# Substitutions in a minibinder against a Micrococcaceae GNAT family protein

The target is a GNAT family protein from Micrococcaceae, possibly a single domain of it.

Target sequence: MEVLHAATRHVFTSMQQVDRFEGQTREDNIAMRRTFLKCGWVKEAHYREGWPVEGGEPLASVAYAILRRDWETGRTTTFVWEDLVL

Starting binder sequence: LRIRVFIDDDGNIVRIRVFDDDEVKFEFEPLPDEDDDDPDVSYARLILFDKDGNVTFYRIRYDGDRIEIDREDFEDLFDDAVLDILRYFLRRYR

Structure prediction before any mutation:
């Protein structure tokens, strides 16, 4: 947790042109997923079969991100997980 | 600009991508250092994308201060702030 928090602070304080800091990990990496959430990152994607596994079936890749505007304000911009109905 | 990291099940960053909207500025992957015991030196494969969609690969060596690469105009491609992103993440991988 402190490593991701420190990296986020470094990116947003030292790289003023960066508006989004994003991360992906394998869906079963629960520790990393919890770390993203504790640092205020929001899950934004689930890529089916997006992470190859040596000697096994591919797993999903899951993506999280933190926005500069949320980091600066302490807010969390979210969205609703739904799609168009055809 | 956006920075995207890919983190494996051991917690290691295995790929970093820097881009603006849909235009990827660069991407790099840390490389193992099989023959160099210097803890301050790291290697990576740099992946550059041009405006026509061409992809070029370079091996880079970072000694904690200087980026060594087989491209003479490399420092002219990016401003110092973008180069600092690259230097920051290279330090994490030695």
């Amino acid at each position: 947790m402190e490593v991701l928090h420190a990296a986020t602070r470094h990116v947003f304080t030292s790289m003023q042109q960066v508006d989004r800091f994003e991360g992906q990990t394998r869906e079963d990496n629960i520790a990393m997923r919890r770390t993203f959430l504790k640092c205020g990152w929001v899950k934004e994607a689930h890529y089916r079969e997006g992470w190859p596994v040596e000697g096994g079936e591919p797993l999903a890749s899951v993506a999280y991100a933190i926005l500069r505007r949320d980091w600066e304000t302490g807010r969390t911009t979210t969205f609703v997980w739904e799609d168009l109905v055809l | 600009l956006r920075i995207r990291v890919f983190i494996d099940d051991d917690g290691n960053i295995v790929r970093i991508r820097v881009f603006d909207d849909d235009e990827v500025k660069f991407e790099f992957e840390p490389l193992p250092d099989e023959d160099d015991d210097d803890p301050d030196v790291s290697y990576a494969r740099l992946i550059l994308f041009d405006k026509d969609g061409n992809v070029t690969f370079y091996r880079i060596r970072y000694d904690g201060d200087r980026i060594e690469i087989d491209r003479e105009d490399f420092e002219d491609l990016f401003d110092d702030a973008v180069l600092d992103i690259l230097r920051y993440f290279l330090r994490r991988y030695r």

All structures and effects described here are computed, not measured, and each outcome comes from comparing predicted interfaces.

## The binder's first strand and helix

Round 1 combines p.Arg4Gln and p.Tyr88Gly, giving a poorer predicted binder than the starting design. In that design, Arg4 on the first strand forms a salt bridge with target Glu22, and Tyr88 on the helix rests against target His10. Glutamine lacks the charge, while glycine removes the ring and tends to destabilize helices. The variant cannot be placed reliably on the target, and either substitution could be responsible.

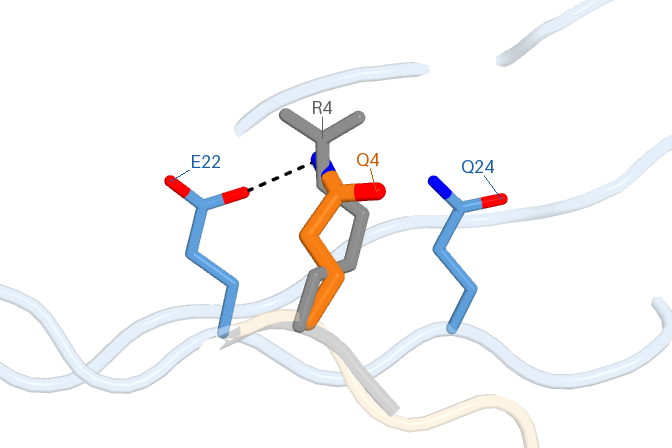
Close-up of p.Arg4Gln with target Glu22 and Gln24, showing the old side chain in gray, the new one in orange and target residues in blue. Here and below, any dashes link polar atoms that lie close in one sampled model; the description keeps to bonds found in a majority of the models.

In round 2, p.Ile3Leu with p.Arg92Leu makes a poorer predicted binder. Binder Ile3 fits against target Val11, Val18 and Phe21, and its backbone pairs with target Arg20 and Glu22. Binder Arg92 only grazes target Val3. Leucine's different branching may suit the hydrophobic site at position 3 less well, but the variant has no dependable binding mode and the two effects cannot be separated.

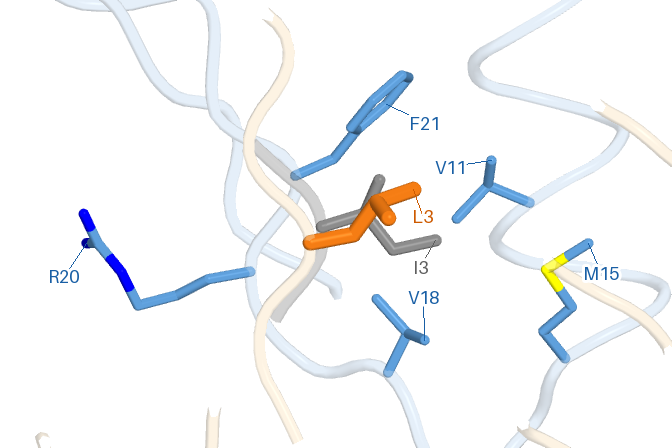
The p.Ile3Leu substitution beside target Val11, Met15, Val18, Arg20 and Phe21.

Round 3 tests p.Ile85Tyr alone, and the result is a poorer predicted binder. Ile85 projects from the binder's helix onto target Met15. With tyrosine there, the modelled complex becomes uncertain, suggesting that a large ring with a polar tip is hard to accommodate.

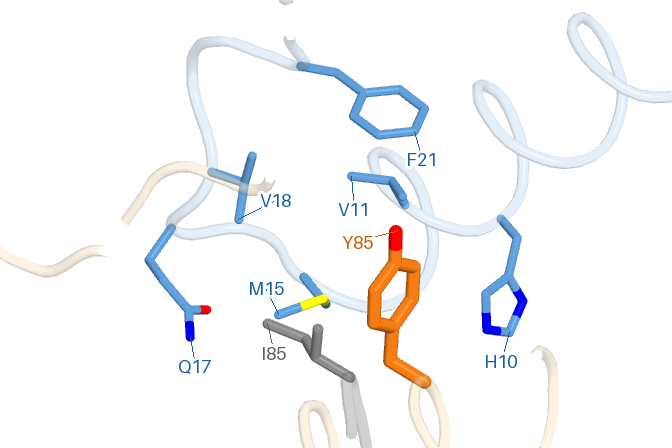
The p.Ile85Tyr substitution with target His10, Val11, Met15, Gln17, Val18 and Phe21.

Round 4 pairs p.Phe6Leu with p.Ile7Phe and yields a poorer predicted binder, leaving the starting design as the current lead. Binder Phe6 lies against target Gln24 and Trp51. Binder Ile7 touches target Met32 and hydrogen bonds through its backbone to target Gln24 and Thr25. Losing one ring or adding the other could disturb this end of the strand, and no convincing complex emerges to show which.

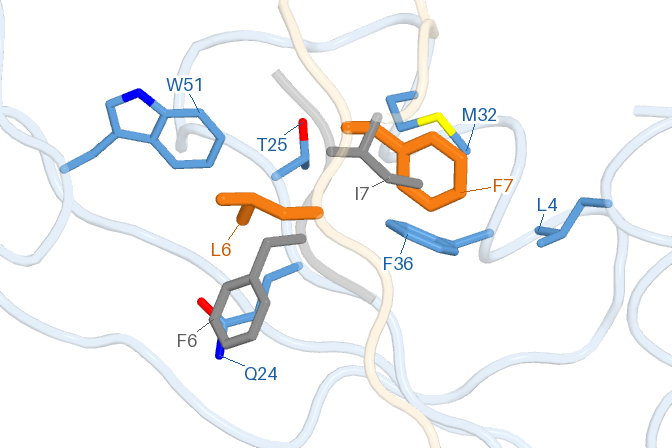
The p.Phe6Leu and p.Ile7Phe substitutions among target Leu4, Gln24, Thr25, Met32, Phe36 and Trp51.

## The paired strands and their flanking contacts

With p.Val5Leu, round 5 produces a better predicted binder, which becomes the current lead. Binder Val5 contributes backbone hydrogen bonds to target Glu22 and Gln24. Leucine keeps these and also reaches the ring of target Phe21. Its extra carbon probably fills hydrophobic space that valine leaves open, without upsetting the pairing of the strands.

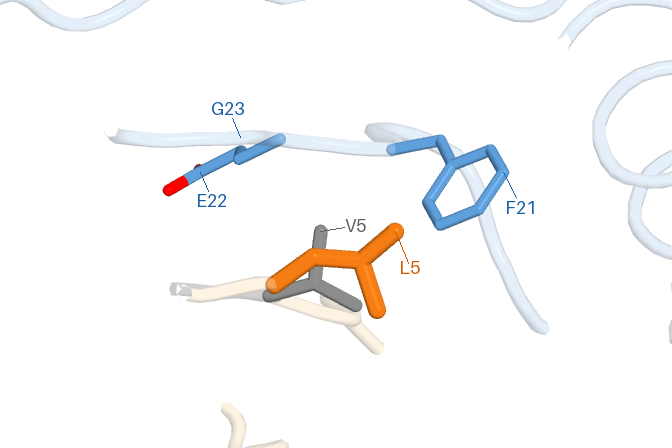
The p.Val5Leu substitution next to target Phe21, Glu22 and Gly23.

Round 6 applies p.Ile7Phe by itself, and the variant is a poorer predicted binder than the current lead. Like isoleucine in this background, phenylalanine contacts target Met32 and Phe36 and keeps the local backbone bonds. Binder Tyr88 gains a hydrogen bond to the backbone of target Ala7. At the strand's other end, however, binder Leu1 loses its backbone bond to target Asp19, and binder Ile3 loses both its backbone bond to target Arg20 and its contact with target Val18. The bulkier ring may shift the whole strand.

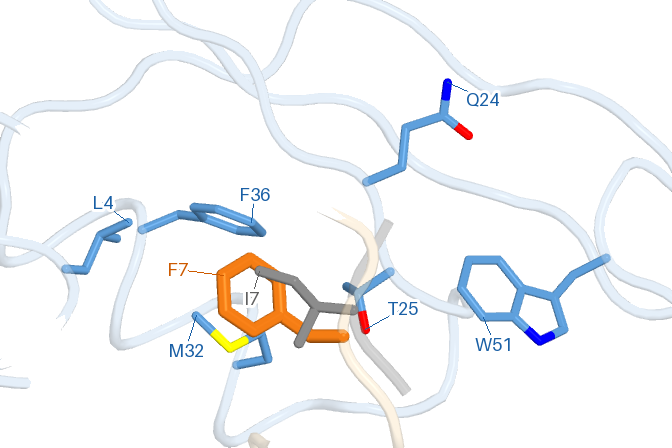
The p.Ile7Phe substitution with target Leu4, Gln24, Thr25, Met32, Phe36 and Trp51.

In round 7, p.Ile7Val and p.Tyr88Glu together make a much poorer predicted binder. Valine offers less surface to target Met32 and Phe36. Glutamate puts a charge in place of a ring that, in the current lead, covers target Ala7, His10 and Met15. Either loss could explain why the binder no longer docks reliably.

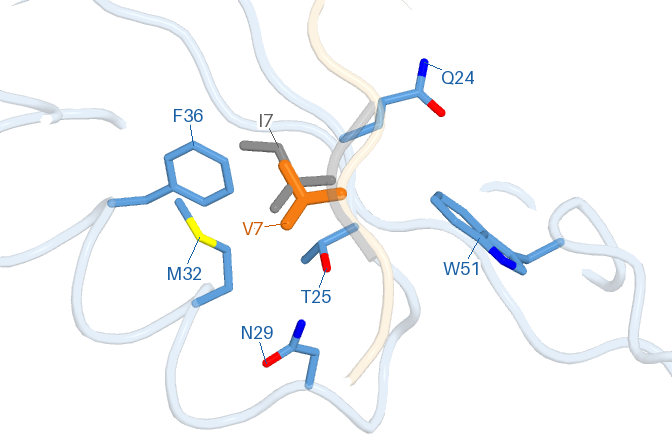
The p.Ile7Val substitution near target Gln24, Thr25, Asn29, Met32, Phe36 and Trp51.

Round 8 reverses a charge with p.Arg2Glu and gives a poorer predicted binder. Binder Arg2 lies against the similarly charged target Arg20. Glutamate turns that encounter into a salt bridge, but sits close to the negative target Glu22. Binder Arg4 also ends up near target Arg20, while binder Val14 gains contact with target Trp51. With opposite charges side by side on the target strand, the new repulsions may outweigh the new attraction.

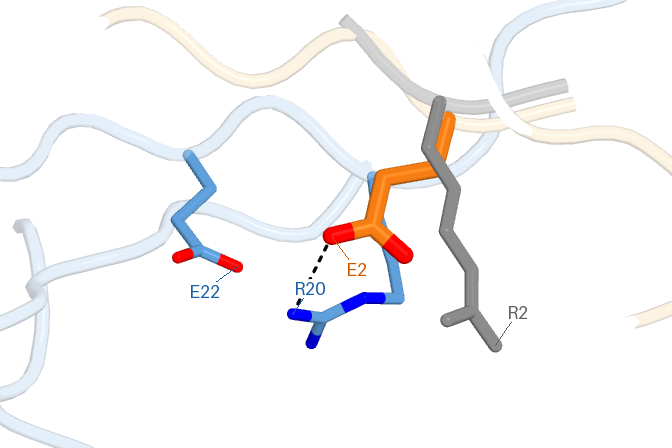
The p.Arg2Glu substitution facing target Arg20 and Glu22.

The p.Phe89Val variant of round 9 is a far poorer predicted binder. Phe89 extends from the binder's helix to target Phe21, which binder Ile3 and Leu5 also touch. Valine is probably too short to complete this hydrophobic cluster and is less suited to a helix, and the variant's position on the target is unresolved.

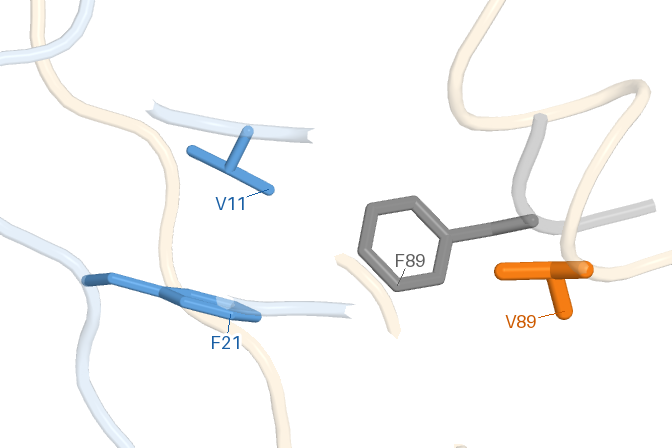
The p.Phe89Val variant laid onto the earlier design's pose, with target Val11 and Phe21.

Round 10 introduces p.Ile85Val, resulting in a poorer predicted binder. Valine still touches target Met15, but binder Ile3 loses its backbone hydrogen bond to target Arg20. The smaller side chain may let the helix and strand settle differently in this background, although the local contacts do not explain the result.

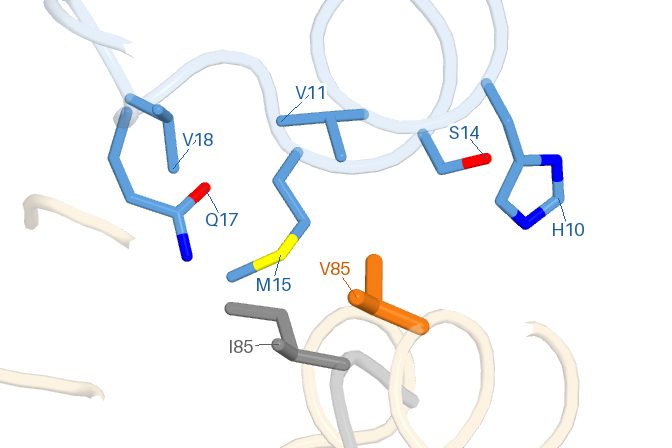
The p.Ile85Val substitution with target His10, Val11, Ser14, Met15, Gln17 and Val18.

Round 11 brings together p.Leu1Asn and p.Phe19Leu, and this design is a much poorer predicted binder. Binder Leu1 pairs through its backbone with target Gln17 and Asp19 and leans on target Gln17 and Val18. Phe19, on the binder's second strand, only brushes target Glu22. No trustworthy complex is obtained. Polar asparagine may anchor the strand poorly, or the loss of Phe19 may affect the binder's own fold.

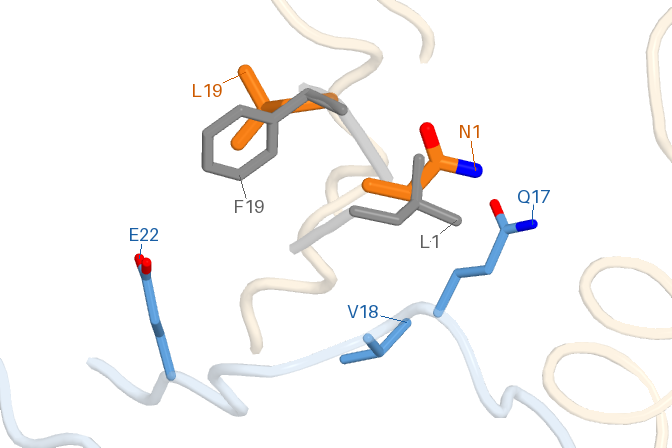
The p.Leu1Asn and p.Phe19Leu substitutions with target Gln17, Val18 and Glu22.

## The loop after the first strand

Round 12 makes the substitution p.Asp9Gln, and a better predicted binder results. Binder Asp9 forms a salt bridge with target Arg26 but also lies near the negative target Asp28. Glutamine gives up the salt bridge, rests against target Arg26 and Asn29, and hydrogen bonds to target Asp28. A neutral amide appears to suit this mixed-charge site because it can bond without repelling either neighbour. The variant becomes the current lead.

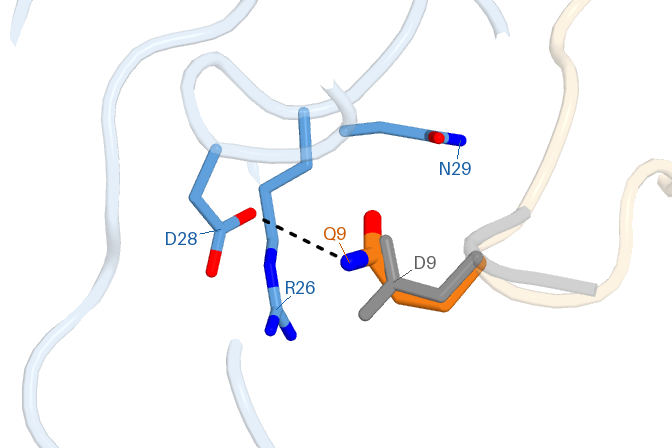
The p.Asp9Gln substitution beside target Arg26, Asp28 and Asn29.

At the same position, p.Gln9Lys in round 13 gives a far poorer predicted binder. Lysine could in principle pair with target Asp28, but it replaces the amide with a positive charge next to target Arg26. The binder's placement becomes uncertain, consistent with a site that prefers a neutral polar group to either charge.

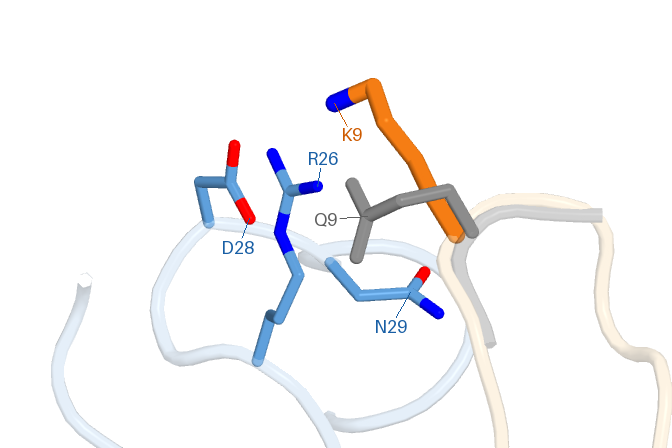
The p.Gln9Lys substitution beside target Arg26, Asp28 and Asn29.

## Side chains across the strands and helix

Round 14 combines p.Leu1Met with p.Ala81Phe to give a better predicted binder, and both are carried forward. Methionine keeps leucine's contacts with target Gln17, Val18 and Asp19. On the binder's helix, Ala81 scarcely reaches target Gln17, whereas phenylalanine covers target Met15, Gln17 and Val18. Binder Arg2 gains a salt bridge with target Glu22, and binder Tyr88 loses contact with target Met15. The added ring surface is a plausible source of the gain, but neither substitution is tested alone.

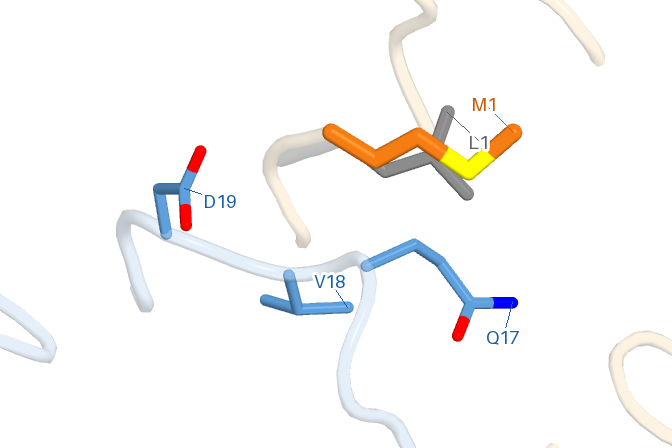
The p.Leu1Met substitution with target Gln17, Val18 and Asp19.

In round 15, p.Arg4Tyr makes a much poorer predicted binder than the current lead. Tyrosine cannot reproduce the salt bridge between binder Arg4 and target Glu22, and the variant finds no well-defined place on the target. Because this substitution is made alone, it supports a role for arginine's charge or flexible reach.

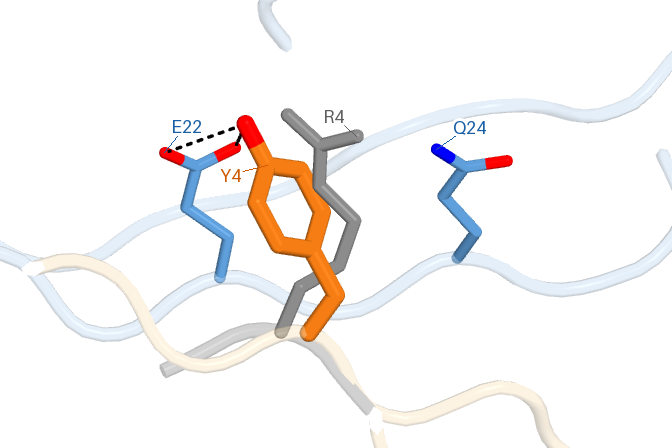
The p.Arg4Tyr substitution opposite target Glu22 and Gln24.

Round 16, with p.Arg4Leu and p.Ile85Glu, yields a far poorer predicted binder. Leucine removes the positive partner of target Glu22, and glutamate places a charge where isoleucine meets the hydrophobic target Met15. Both are plausible liabilities, and the complex is too uncertain to divide the effect between them.

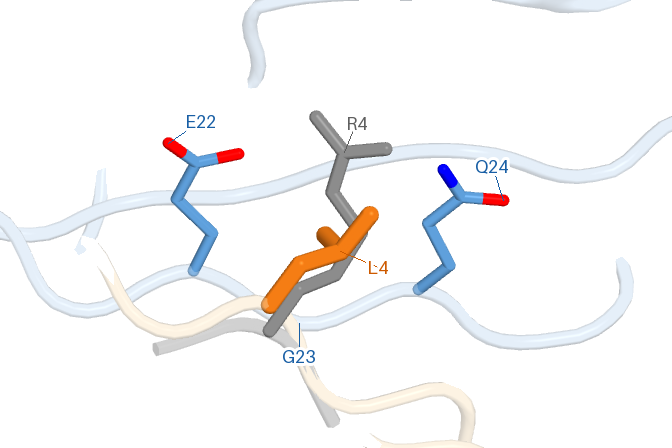
The p.Arg4Leu substitution near target Glu22, Gly23 and Gln24.

The p.Asp84Lys variant in round 17 is about as good a predicted binder as the current lead, which is retained. Asp84 on the binder's helix hydrogen bonds to target His10, whereas lysine bonds to the backbone of target Ser14. Both touch target Met15. One polar contact seems to compensate for the other, so this position tolerates either charge.

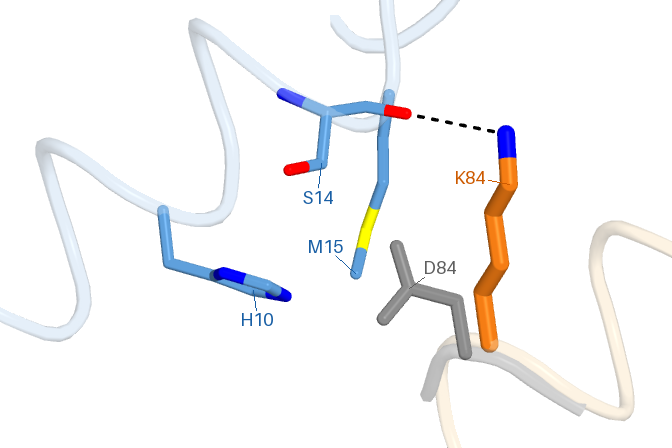
The p.Asp84Lys substitution with target His10, Ser14 and Met15.

Round 18 tests p.Phe6Trp with p.Ile85Val, and the variant is neither a better nor a poorer predicted binder to any clear degree. Tryptophan meets target Gln24 and Trp51 as phenylalanine does, and valine keeps the contact with target Met15. The pair is tolerated, though opposing effects could cancel. Neither substitution is kept from this round.

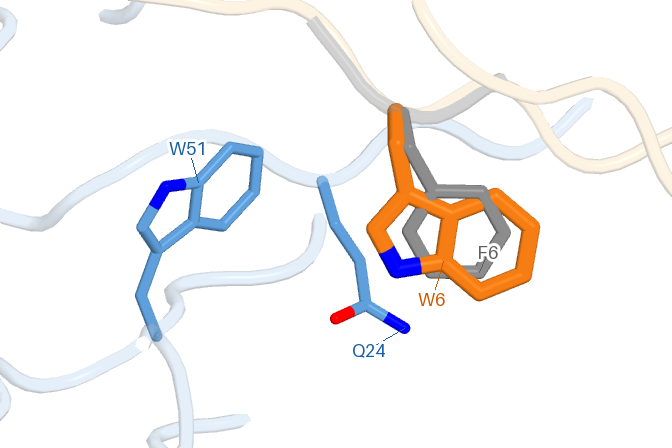
The p.Phe6Trp substitution against target Gln24 and Trp51.

Round 19 joins p.Val55Pro to p.Ile85Val and produces a better predicted binder, which replaces the current lead. Position 55, on the binder's fifth strand, has no persistent target contact before or after, and Val85 touches target Met15 as Ile85 does. The contacts therefore do not explain the gain. Proline might act through the binder's own shape, especially as p.Ile85Val alone is unfavorable in round 10, but the background differs and p.Val55Pro is never isolated.

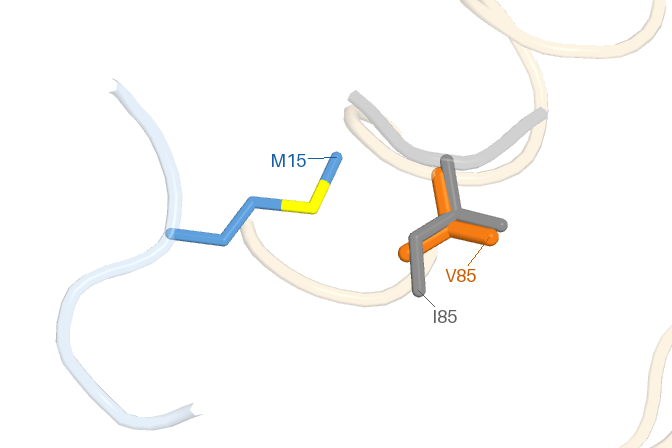
The p.Ile85Val substitution next to target Met15.

## The interface as a whole

The best design overall is that of round 19, a far better predicted binder than the starting design, with a confidently modelled interface. It carries p.Leu1Met, p.Val5Leu, p.Asp9Gln, p.Val55Pro, p.Ala81Phe and p.Ile85Val.

Final binder sequence: MRIRLFIDQDGNIVRIRVFDDDEVKFEFEPLPDEDDDDPDVSYARLILFDKDGNPTFYRIRYDGDRIEIDREDFEDLFDDFVLDVLRYFLRRYR

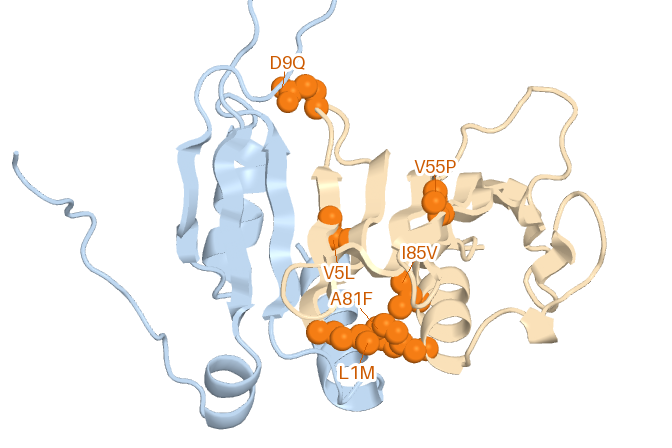
The whole final complex, with the target in pale blue, the binder in pale orange and side chains that differ from the start as orange spheres.

The predictions favor a binder strand whose backbone, at positions 1, 3, 5 and 7, pairs with the target from Gln17 to Thr25. Its side chains at those positions are hydrophobic: methionine or leucine at 1 against target Val18, isoleucine at 3 and leucine at 5 around target Phe21, and isoleucine at 7 against target Met32 and Phe36. On the strand's other face, the favored designs keep arginines at 2 and 4 near target Glu22 and an aromatic ring at 6 against target Trp51. Neutral glutamine is preferred at binder position 9, between target Arg26 and Asp28.

On the binder's helix, the predictions favor phenylalanine at 89 against target Phe21 and a compact aliphatic residue at 85 against target Met15. The best design also has rings at 81, over target Met15, Gln17 and Val18, and at 88, over target Ala7 and His10, although their separate contributions are untested. The predictions argue against replacing binder Arg4 with an uncharged residue, shrinking Phe89, adding a large ring at 7 or 85, or placing a charge next to a like charge on the target for the sake of a salt bridge at 2 or 9.